# Nanobody design against a Paenibacillaceae HEAT repeat domain-containing protein

Target sequence: MSDLKPVNAQIMKLGSPDAGEAMGALQILKNQGEQVIPALLEQLNSADDSIRTMIVVVLGEMGHKAAGSAEQVAALLLENNEQLRMASALTLTRMGMESISSLQKLLHADNRKACFWAAWAMSFLDPGQVDDSAIECLRQHREQPDSPIEAFAAEEALAKVLARKIQS

Starting nanobody, numbered sequentially along the chain: QVQLVESGGGLVQAGGTLKLSCAASGSISFFNVMAWYRQAPGKQRELVASITSIGRTAYADSVKGRFTISKDNAENTLYLRMNSLKPEDTAVYYCKAENTWFKGGAAYWGQGTQVTVSS

Structure prediction before any mutation:
Amino acid sequence: MSDLKPVNAQIMKLGSPDAGEAMGALQILKNQGEQVIPALLEQLNSADDSIRTMIVVVLGEMGHKAAGSAEQVAALLLENNEQLRMASALTLTRMGMESISSLQKLLHADNRKACFWAAWAMSFLDPGQVDDSAIECLRQHREQPDSPIEAFAAEEALAKVLARKIQS
Amino acid sequence: QVQLVESGGGLVQAGGTLKLSCAASGSISFFNVMAWYRQAPGKQRELVASITSIGRTAYADSVKGRFTISKDNAENTLYLRMNSLKPEDTAVYYCKAENTWFKGGAAYWGQGTQVTVSS
């Protein structure tokens, strides 16, 4: 007989193979708001990657209210899981301007995928902060993408960054 | 179970405008890709427009410049705004959503909404 806290039980349902259950858990956690963020972040450190990816999606649904989590979410760009990277980059854009300092740290990371997704996210938040080395990350992923989504994201980010440089 | 419910179809004169909605049973952040398809009588279902989780849109050539796909995460709804409608746009329009956050993700379909454009 499980005697888990209600919040923990909802977080574990994010990984349910039943899509209706996982979607329902996402909606419940989103509606509970900022008070569940500490529990989400605790599970982000210990849960498996599918649950961690969905936790990141929940944080993105909270937007600016979850902006205090930006450093922990940005660290996930360094991990070897492309869905987790993409969800993390998107969530950082939804957290808003408070993500900028965390993203700046990754624009020069040795990890080329982390650099790429950080530059992509920065292109939405403040394209003027994407320097020449980060532009090279974007170009490399446009030229040799691992997926059609990467190619598309690279072109979109480059367009934003280069347009800003022309206007400045 | 995932449910997608389309609405906003109907009868409209050529040149008119319609806005289709697709309401999801939960948060649409669950889906990486959402799309509108259509199927005219006697024809195969075809992609009309798509939008990804990162905001990329794509359109069939036949609707570019006339149709706009968008979504509203707060309302858990996908939209298709259709301007300058033509008789050849007459079809049942279907909402499709895909979850690829998990390996082996699946596609989900709505029931469809009829759009009829009179000449």

Every structure and binding outcome here comes from computation, not from experiment.

## Trial 1: G26L

The binder's Gly26, in CDR1, only grazes the target's Met23 and Gln27. What happens when leucine takes its place?

Result: Predicted affinity is lower, and the starting design remains the incumbent. The variant has no reliable pose. Leucine may need room that is unavailable, or the loop may depend on glycine's flexibility.

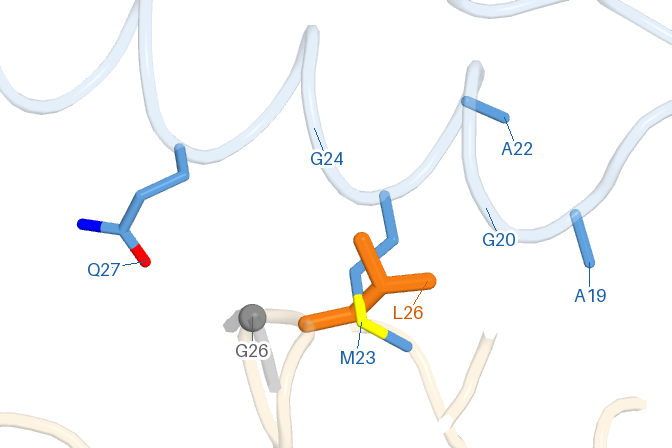
G26L laid onto the earlier design's pose near Met23 and Gln27, with the old side chain gray, the new one orange and target residues blue. These views use one predicted model apiece and draw its polar contacts as dashes; the text counts only contacts that most of the models share.

## Trial 2: W101M

Trp101, in the binder's CDR3, rests against target residues Thr53, Met54, Val57 and Ala87. How does methionine compare?

Result: Computed binding goes down, so tryptophan stays. The model cannot place this variant with confidence. Methionine is also hydrophobic, but its thin, flexible chain probably cannot cover this helical surface as a broad ring does.

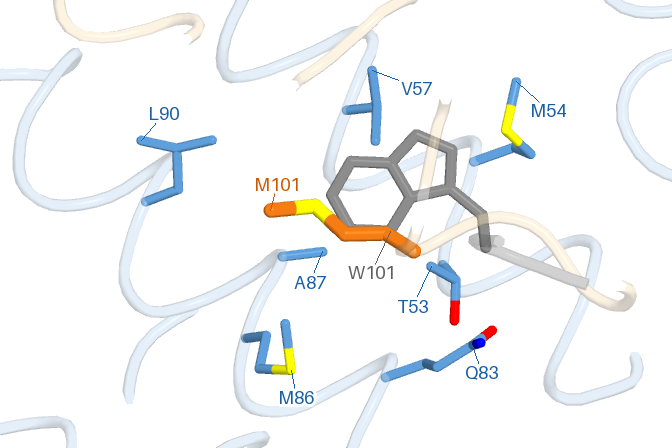
W101M beside the target's Thr53, Met54, Val57 and Ala87.

## Trial 3: S27Y

The binder's Ser27, in CDR1, forms a hydrogen bond with the target's Glu61. What does tyrosine do here?

Result: The change is expected to hurt and is dropped. No dependable pose emerges. Tyrosine keeps a hydroxyl but holds it much farther from the backbone, which plausibly puts it out of position for Glu61.

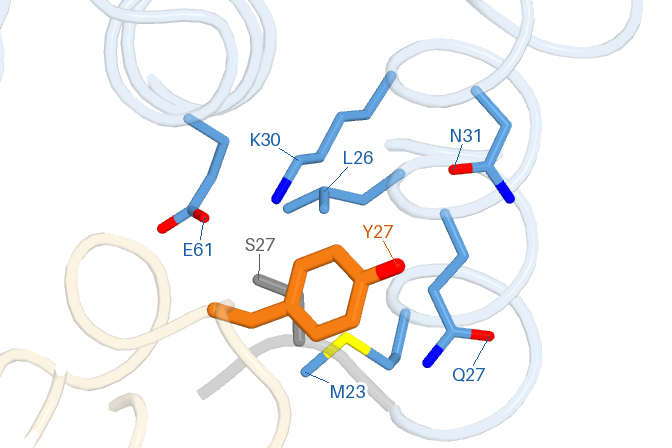
S27Y near the target's Leu26, Gln27 and Glu61.

## Trial 4: S29H

Also in CDR1, Ser29 sits against the target's Glu61 and hydrogen-bonds to both Glu61 and Arg94. How does histidine fare between these charged residues?

Result: The modelled interaction gets weaker, and the incumbent stands. The variant's placement is uncertain. Histidine can form hydrogen bonds too, so the bulk of its ring is a likelier problem than its polarity.

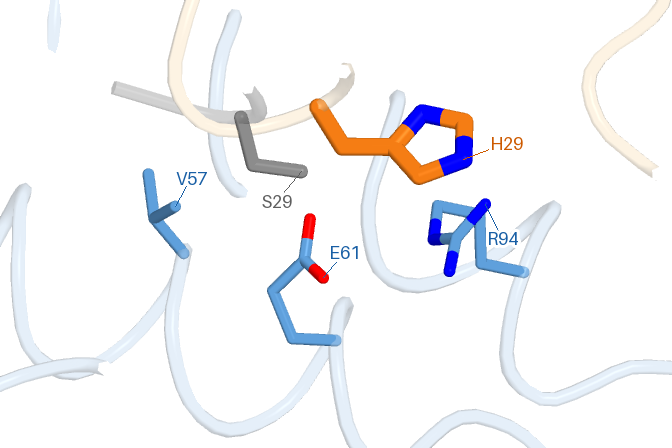
S29H with the target's Val57, Glu61 and Arg94.

## Trial 5: F30V and T100Q

The binder's Phe30, in CDR1, nestles against target residues Ala19, Ala22, Met23 and Met54, while Thr100, in CDR3, just brushes the target's Gln83. What follows from valine at 30 and glutamine at 100?

Result: The modelled interface deteriorates, and neither change is kept. There is no trustworthy pose to inspect. Valine could leave the hydrophobic patch underfilled, but the glutamine may share responsibility.

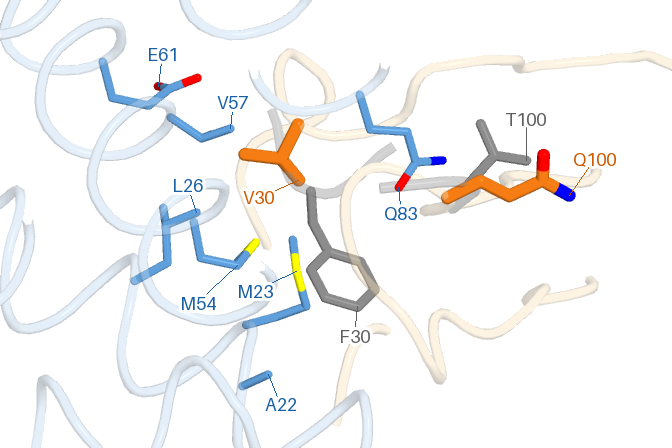
F30V and T100Q, with target residues including Met23, Met54 and Gln83.

## Trial 6: F102L

Phe102, in the binder's CDR3, leans on the target's Ser50. What is the effect of a smaller, nonaromatic leucine?

Result: Predicted affinity is higher, and this variant becomes the incumbent. Leu102 lies against the target's Gly15, where the lack of a side chain lets a nonpolar group approach the helix backbone.

Other contacts shift too. The binder's Trp101 now packs against the target's Gln83 and leaves Ala87, and framework residue Lys71 is no longer close to the target's similarly charged Arg94. The benefit may therefore come from a reseating of the binder as well as from the local fit.

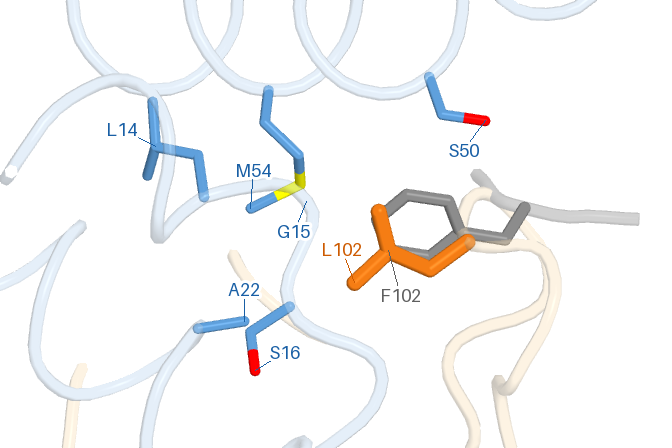
F102L among the target's Gly15, Ser50 and Met54.

## Trial 7: L102I

The incumbent's Leu102 contacts the target's Gly15. Does its isomer, isoleucine, behave any differently?

Result: Computed binding goes down, so leucine is retained. Ile102 meets the target's Met54 in place of Gly15. The two side chains have the same size and similar hydrophobicity, which points to shape: isoleucine branches closer to the backbone and may be unable to reach the same spot.

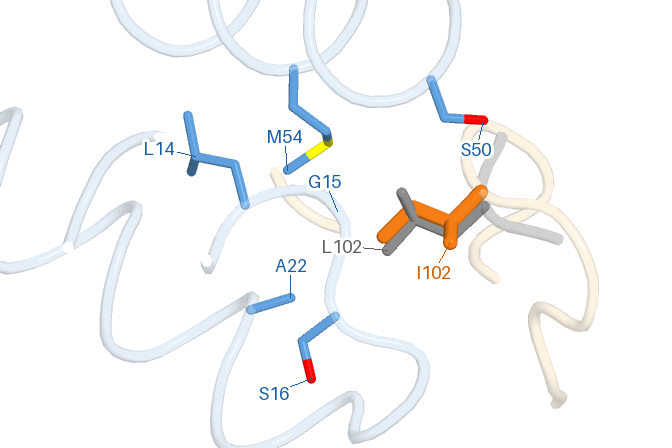
L102I near the target's Gly15 and Met54.

## Trial 8: N32R

The binder's Asn32, in CDR1, hydrogen-bonded to the target's Gln83 at the start but makes only glancing contact with it in the incumbent. What does a long, positively charged arginine do?

Result: The modelled interaction gets much weaker, and the change is discarded. The variant finds no convincing pose. Arginine may crowd the interface or bury an unpaired charge, though asparagine's faint contact does not explain so large a loss.

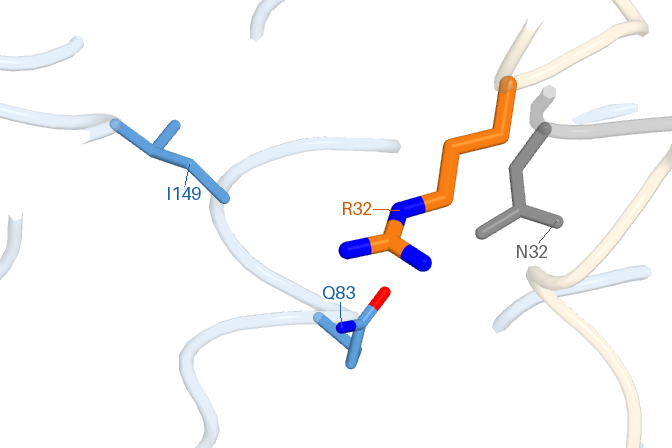
N32R with the target's Gln83 and Ile149.

## Trial 9: S29A and A106L

In the incumbent, Ser29 packs against the target's Glu61 and hydrogen-bonds to it, while Ala106, in CDR3, has no lasting contact with the target. How does the binder fare with alanine at 29 and leucine at 106?

Result: The modelled interface improves, and both changes enter the new incumbent. Ala29 still sits against Glu61, without the hydrogen bond, and Leu106 reaches the target's Ala19. Added hydrophobic contact is a plausible source of the gain, but neither change is tested alone. Together with the histidine trial, this suggests that small size matters more at 29 than hydrogen bonding.

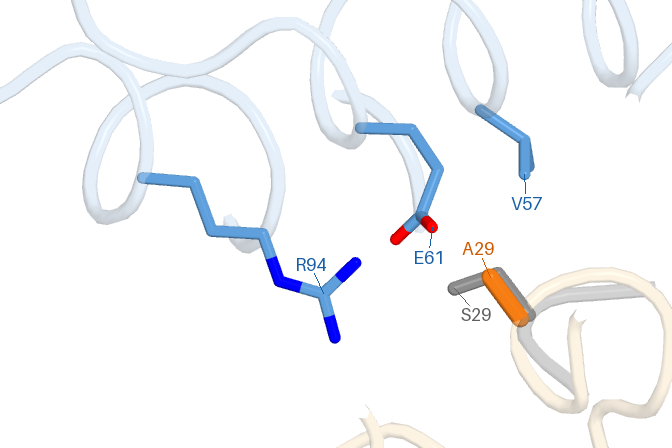
S29A beside the target's Val57, Glu61 and Arg94.

## Trial 10: W101Q

The binder's Trp101 now packs against target residues Thr53, Met54, Val57 and Gln83. It also hydrogen-bonds to Gln83 and makes a backbone hydrogen bond with the target's Ser50. What happens with glutamine here?

Result: Predicted affinity is far lower, and the incumbent is unchanged. No reliable pose is found. Glutamine offers hydrogen bonding but little nonpolar surface, whereas methionine offered nonpolar surface without a hydrogen-bond donor. Both losses suggest that the site suits tryptophan's large, flat ring and its polar NH.

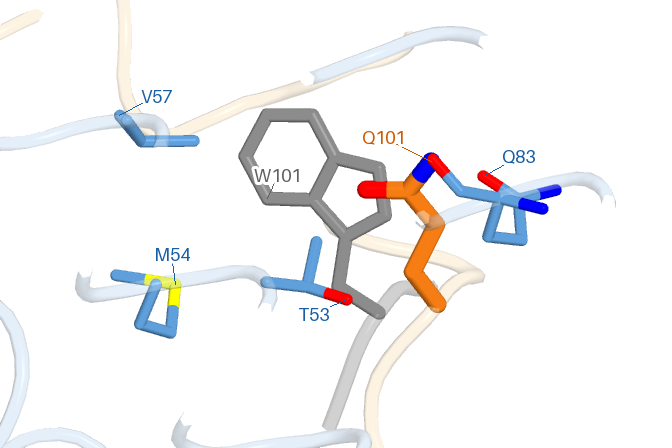
W101Q laid onto the earlier design's pose, beside the target's Thr53, Met54, Val57 and Gln83.

## Trial 11: F30Y and N99T

The incumbent's Phe30 is surrounded by target residues Ala19, Ala22, Met23, Leu26 and Met54, and Asn99, in CDR3, skims the same Met54. What comes of tyrosine at 30 together with threonine at 99?

Result: Computed binding goes down sharply, and the pair is set aside. The pose is too uncertain to read. Tyrosine's hydroxyl may be costly to bury in a nonpolar site, although threonine could also disturb CDR3.

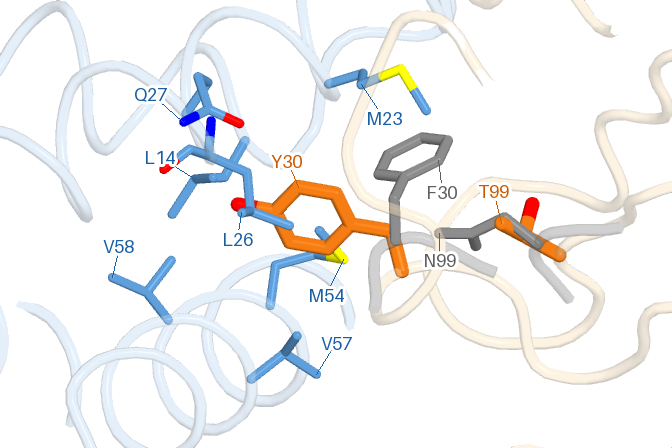
F30Y and N99T laid onto the earlier design's pose, near the target's Met23, Leu26 and Met54.

## Trial 12: G26D and L106M

The binder's Gly26 lightly touches the target's Met23, and Leu106 rests on the target's Ala19. How do aspartate at 26 and methionine at 106 compare?

Result: The pair is expected to hurt considerably and is not carried forward. The model settles on no clear pose. Since leucine at 26 also lowered predicted affinity, losing glycine is a reasonable suspect, but the contribution of methionine at 106 cannot be separated.

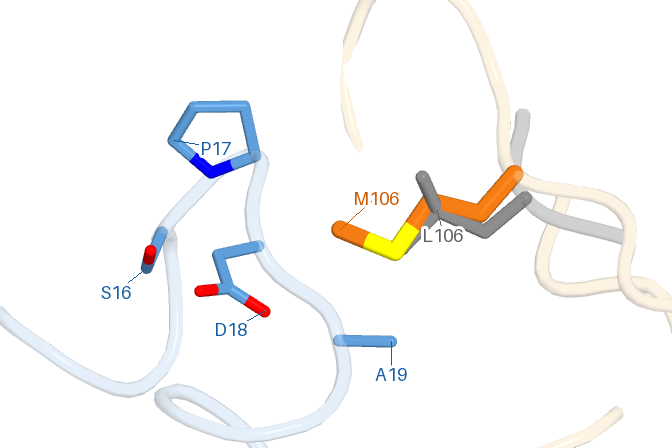
L106M near the target's Pro17, Asp18 and Ala19.

## Trial 13: R56Y

Arg56, in the binder's CDR2, lies along target residues Pro148, Ile149 and Phe152. What is the effect of exchanging it for tyrosine?

Result: The modelled interaction gets stronger, making this variant the incumbent. Tyr56 touches the same residues, so the difference probably lies in the quality of the contact. An aromatic ring suits proline, isoleucine and phenylalanine, and it spares the cost of holding a charge against a nonpolar surface.

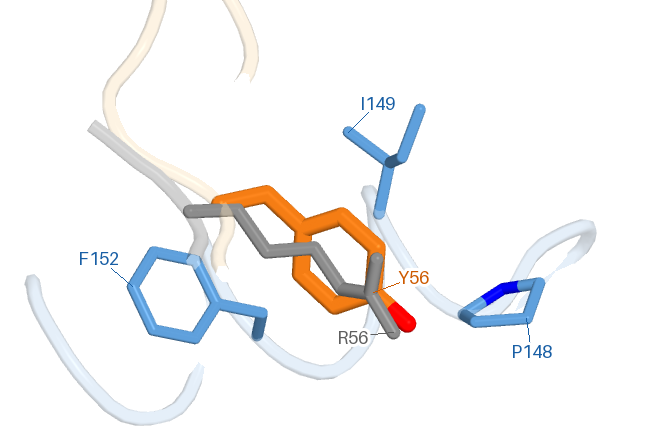
R56Y against the target's Pro148, Ile149 and Phe152.

## Trial 14: L102T

The binder's Leu102 still sits against the target's Gly15. How does the shorter, more polar threonine fare?

Result: Predicted affinity is lower, so Leu102 stays. Thr102 makes only faint contact with the target's Leu14, Ser16 and Ser50. Like isoleucine, it branches next to the backbone and loses the packing against Gly15, which supports the idea that leucine's reach and shape matter.

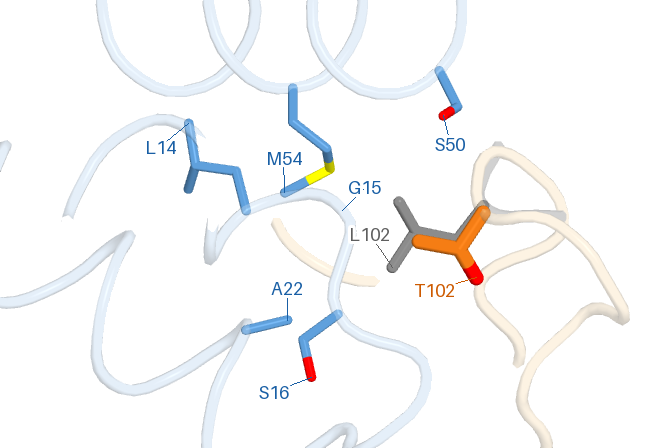
L102T near the target's Leu14, Gly15, Ser16 and Ser50.

## Trial 15: S27I and F30W

The binder's Ser27 hydrogen-bonds to the target's Glu61, and Phe30 occupies the patch formed by target residues Ala19, Ala22, Met23, Leu26 and Met54. What do isoleucine at 27 and tryptophan at 30 bring?

Result: The modelled interface deteriorates markedly, and the incumbent holds. Ile27 packs against the target's Leu26, Gln27 and Glu61 but cannot supply serine's hydrogen bond. Trp30 touches the same residues as phenylalanine did. A carboxylate deprived of its partner, an oversized ring, or both could explain the loss. Touching more of the target does not guarantee a better fit.

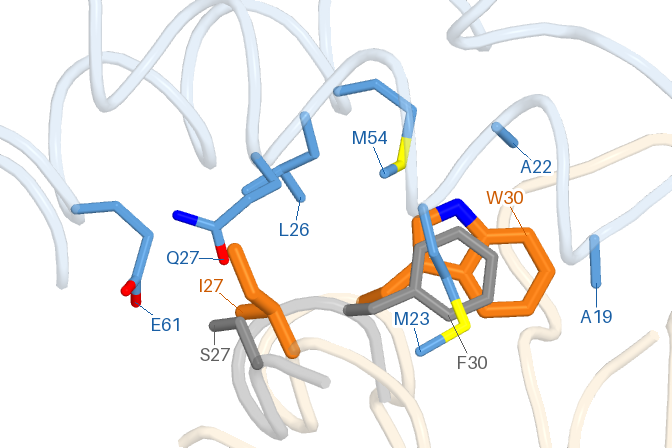
S27I and F30W, with target residues including Met23, Leu26, Met54 and Glu61.

## Trial 16: V33I and Y56G

The binder's Val33, in CDR1, makes no persistent target contact, while Tyr56 covers the target's Pro148, Ile149 and Phe152. What follows from isoleucine at 33 and glycine at 56?

Result: Computed binding goes down, and both changes are left out. Neither new residue holds a contact with the target. Losing the tyrosine's packing is the likelier cause, though an indirect effect of Ile33 remains possible.

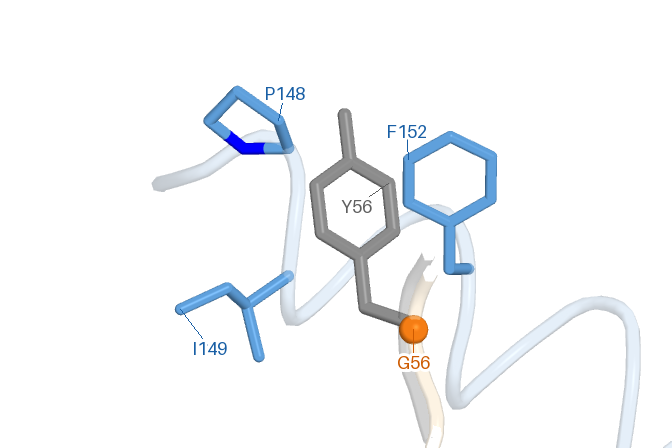
Y56G beside the target's Pro148, Ile149 and Phe152.

## The best design and what the target wants

The best design combines S29A, R56Y, F102L and A106L. Its predicted affinity is far higher than that of the start, and its interface is modelled with confidence.

Final sequence: QVQLVESGGGLVQAGGTLKLSCAASGSIAFFNVMAWYRQAPGKQRELVASITSIGYTAYADSVKGRFTISKDNAENTLYLRMNSLKPEDTAVYYCKAENTWLKGGLAYWGQGTQVTVSS

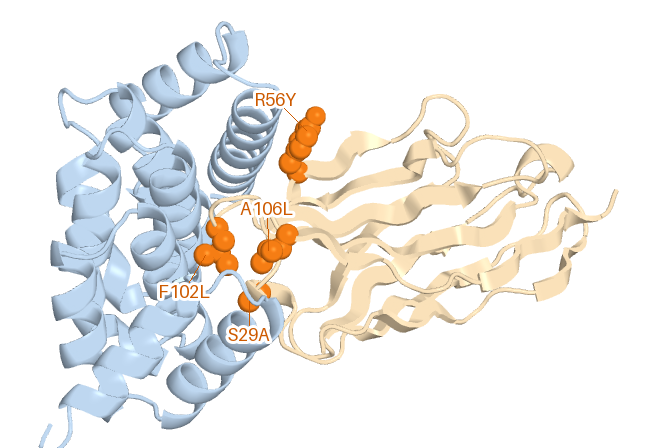
The whole final complex, with the target pale blue, the binder pale orange and the side chains that differ from the start as orange spheres.

The predictions favor a largely hydrophobic interface built around the binder's Trp101 and Phe30. Tryptophan suits the target's Thr53, Met54, Val57 and Gln83, and phenylalanine suits the patch around the target's Met23, Leu26 and Met54, although every replacement at 30 came with a second change. They also favor an aromatic residue at binder position 56 against the target's Pro148, Ile149 and Phe152, and leucine at 102 against the target's Gly15.

Near the target's Glu61, the preference is for small binder residues: a hydrogen-bonding serine at 27 and alanine at 29. That alanine is supported only jointly with Leu106, which joins the binder's Val2 and Tyr108 around the target's Ala19. The binder's Ile54, never varied here, adds nonpolar contact with the target's Met86, Trp117, Trp120 and Ile149.

In the binder, the predictions argue against bulky residues at 26, 27 and 29, arginine at 32, side chains that branch next to the backbone at 102, and giving up the ring at 101.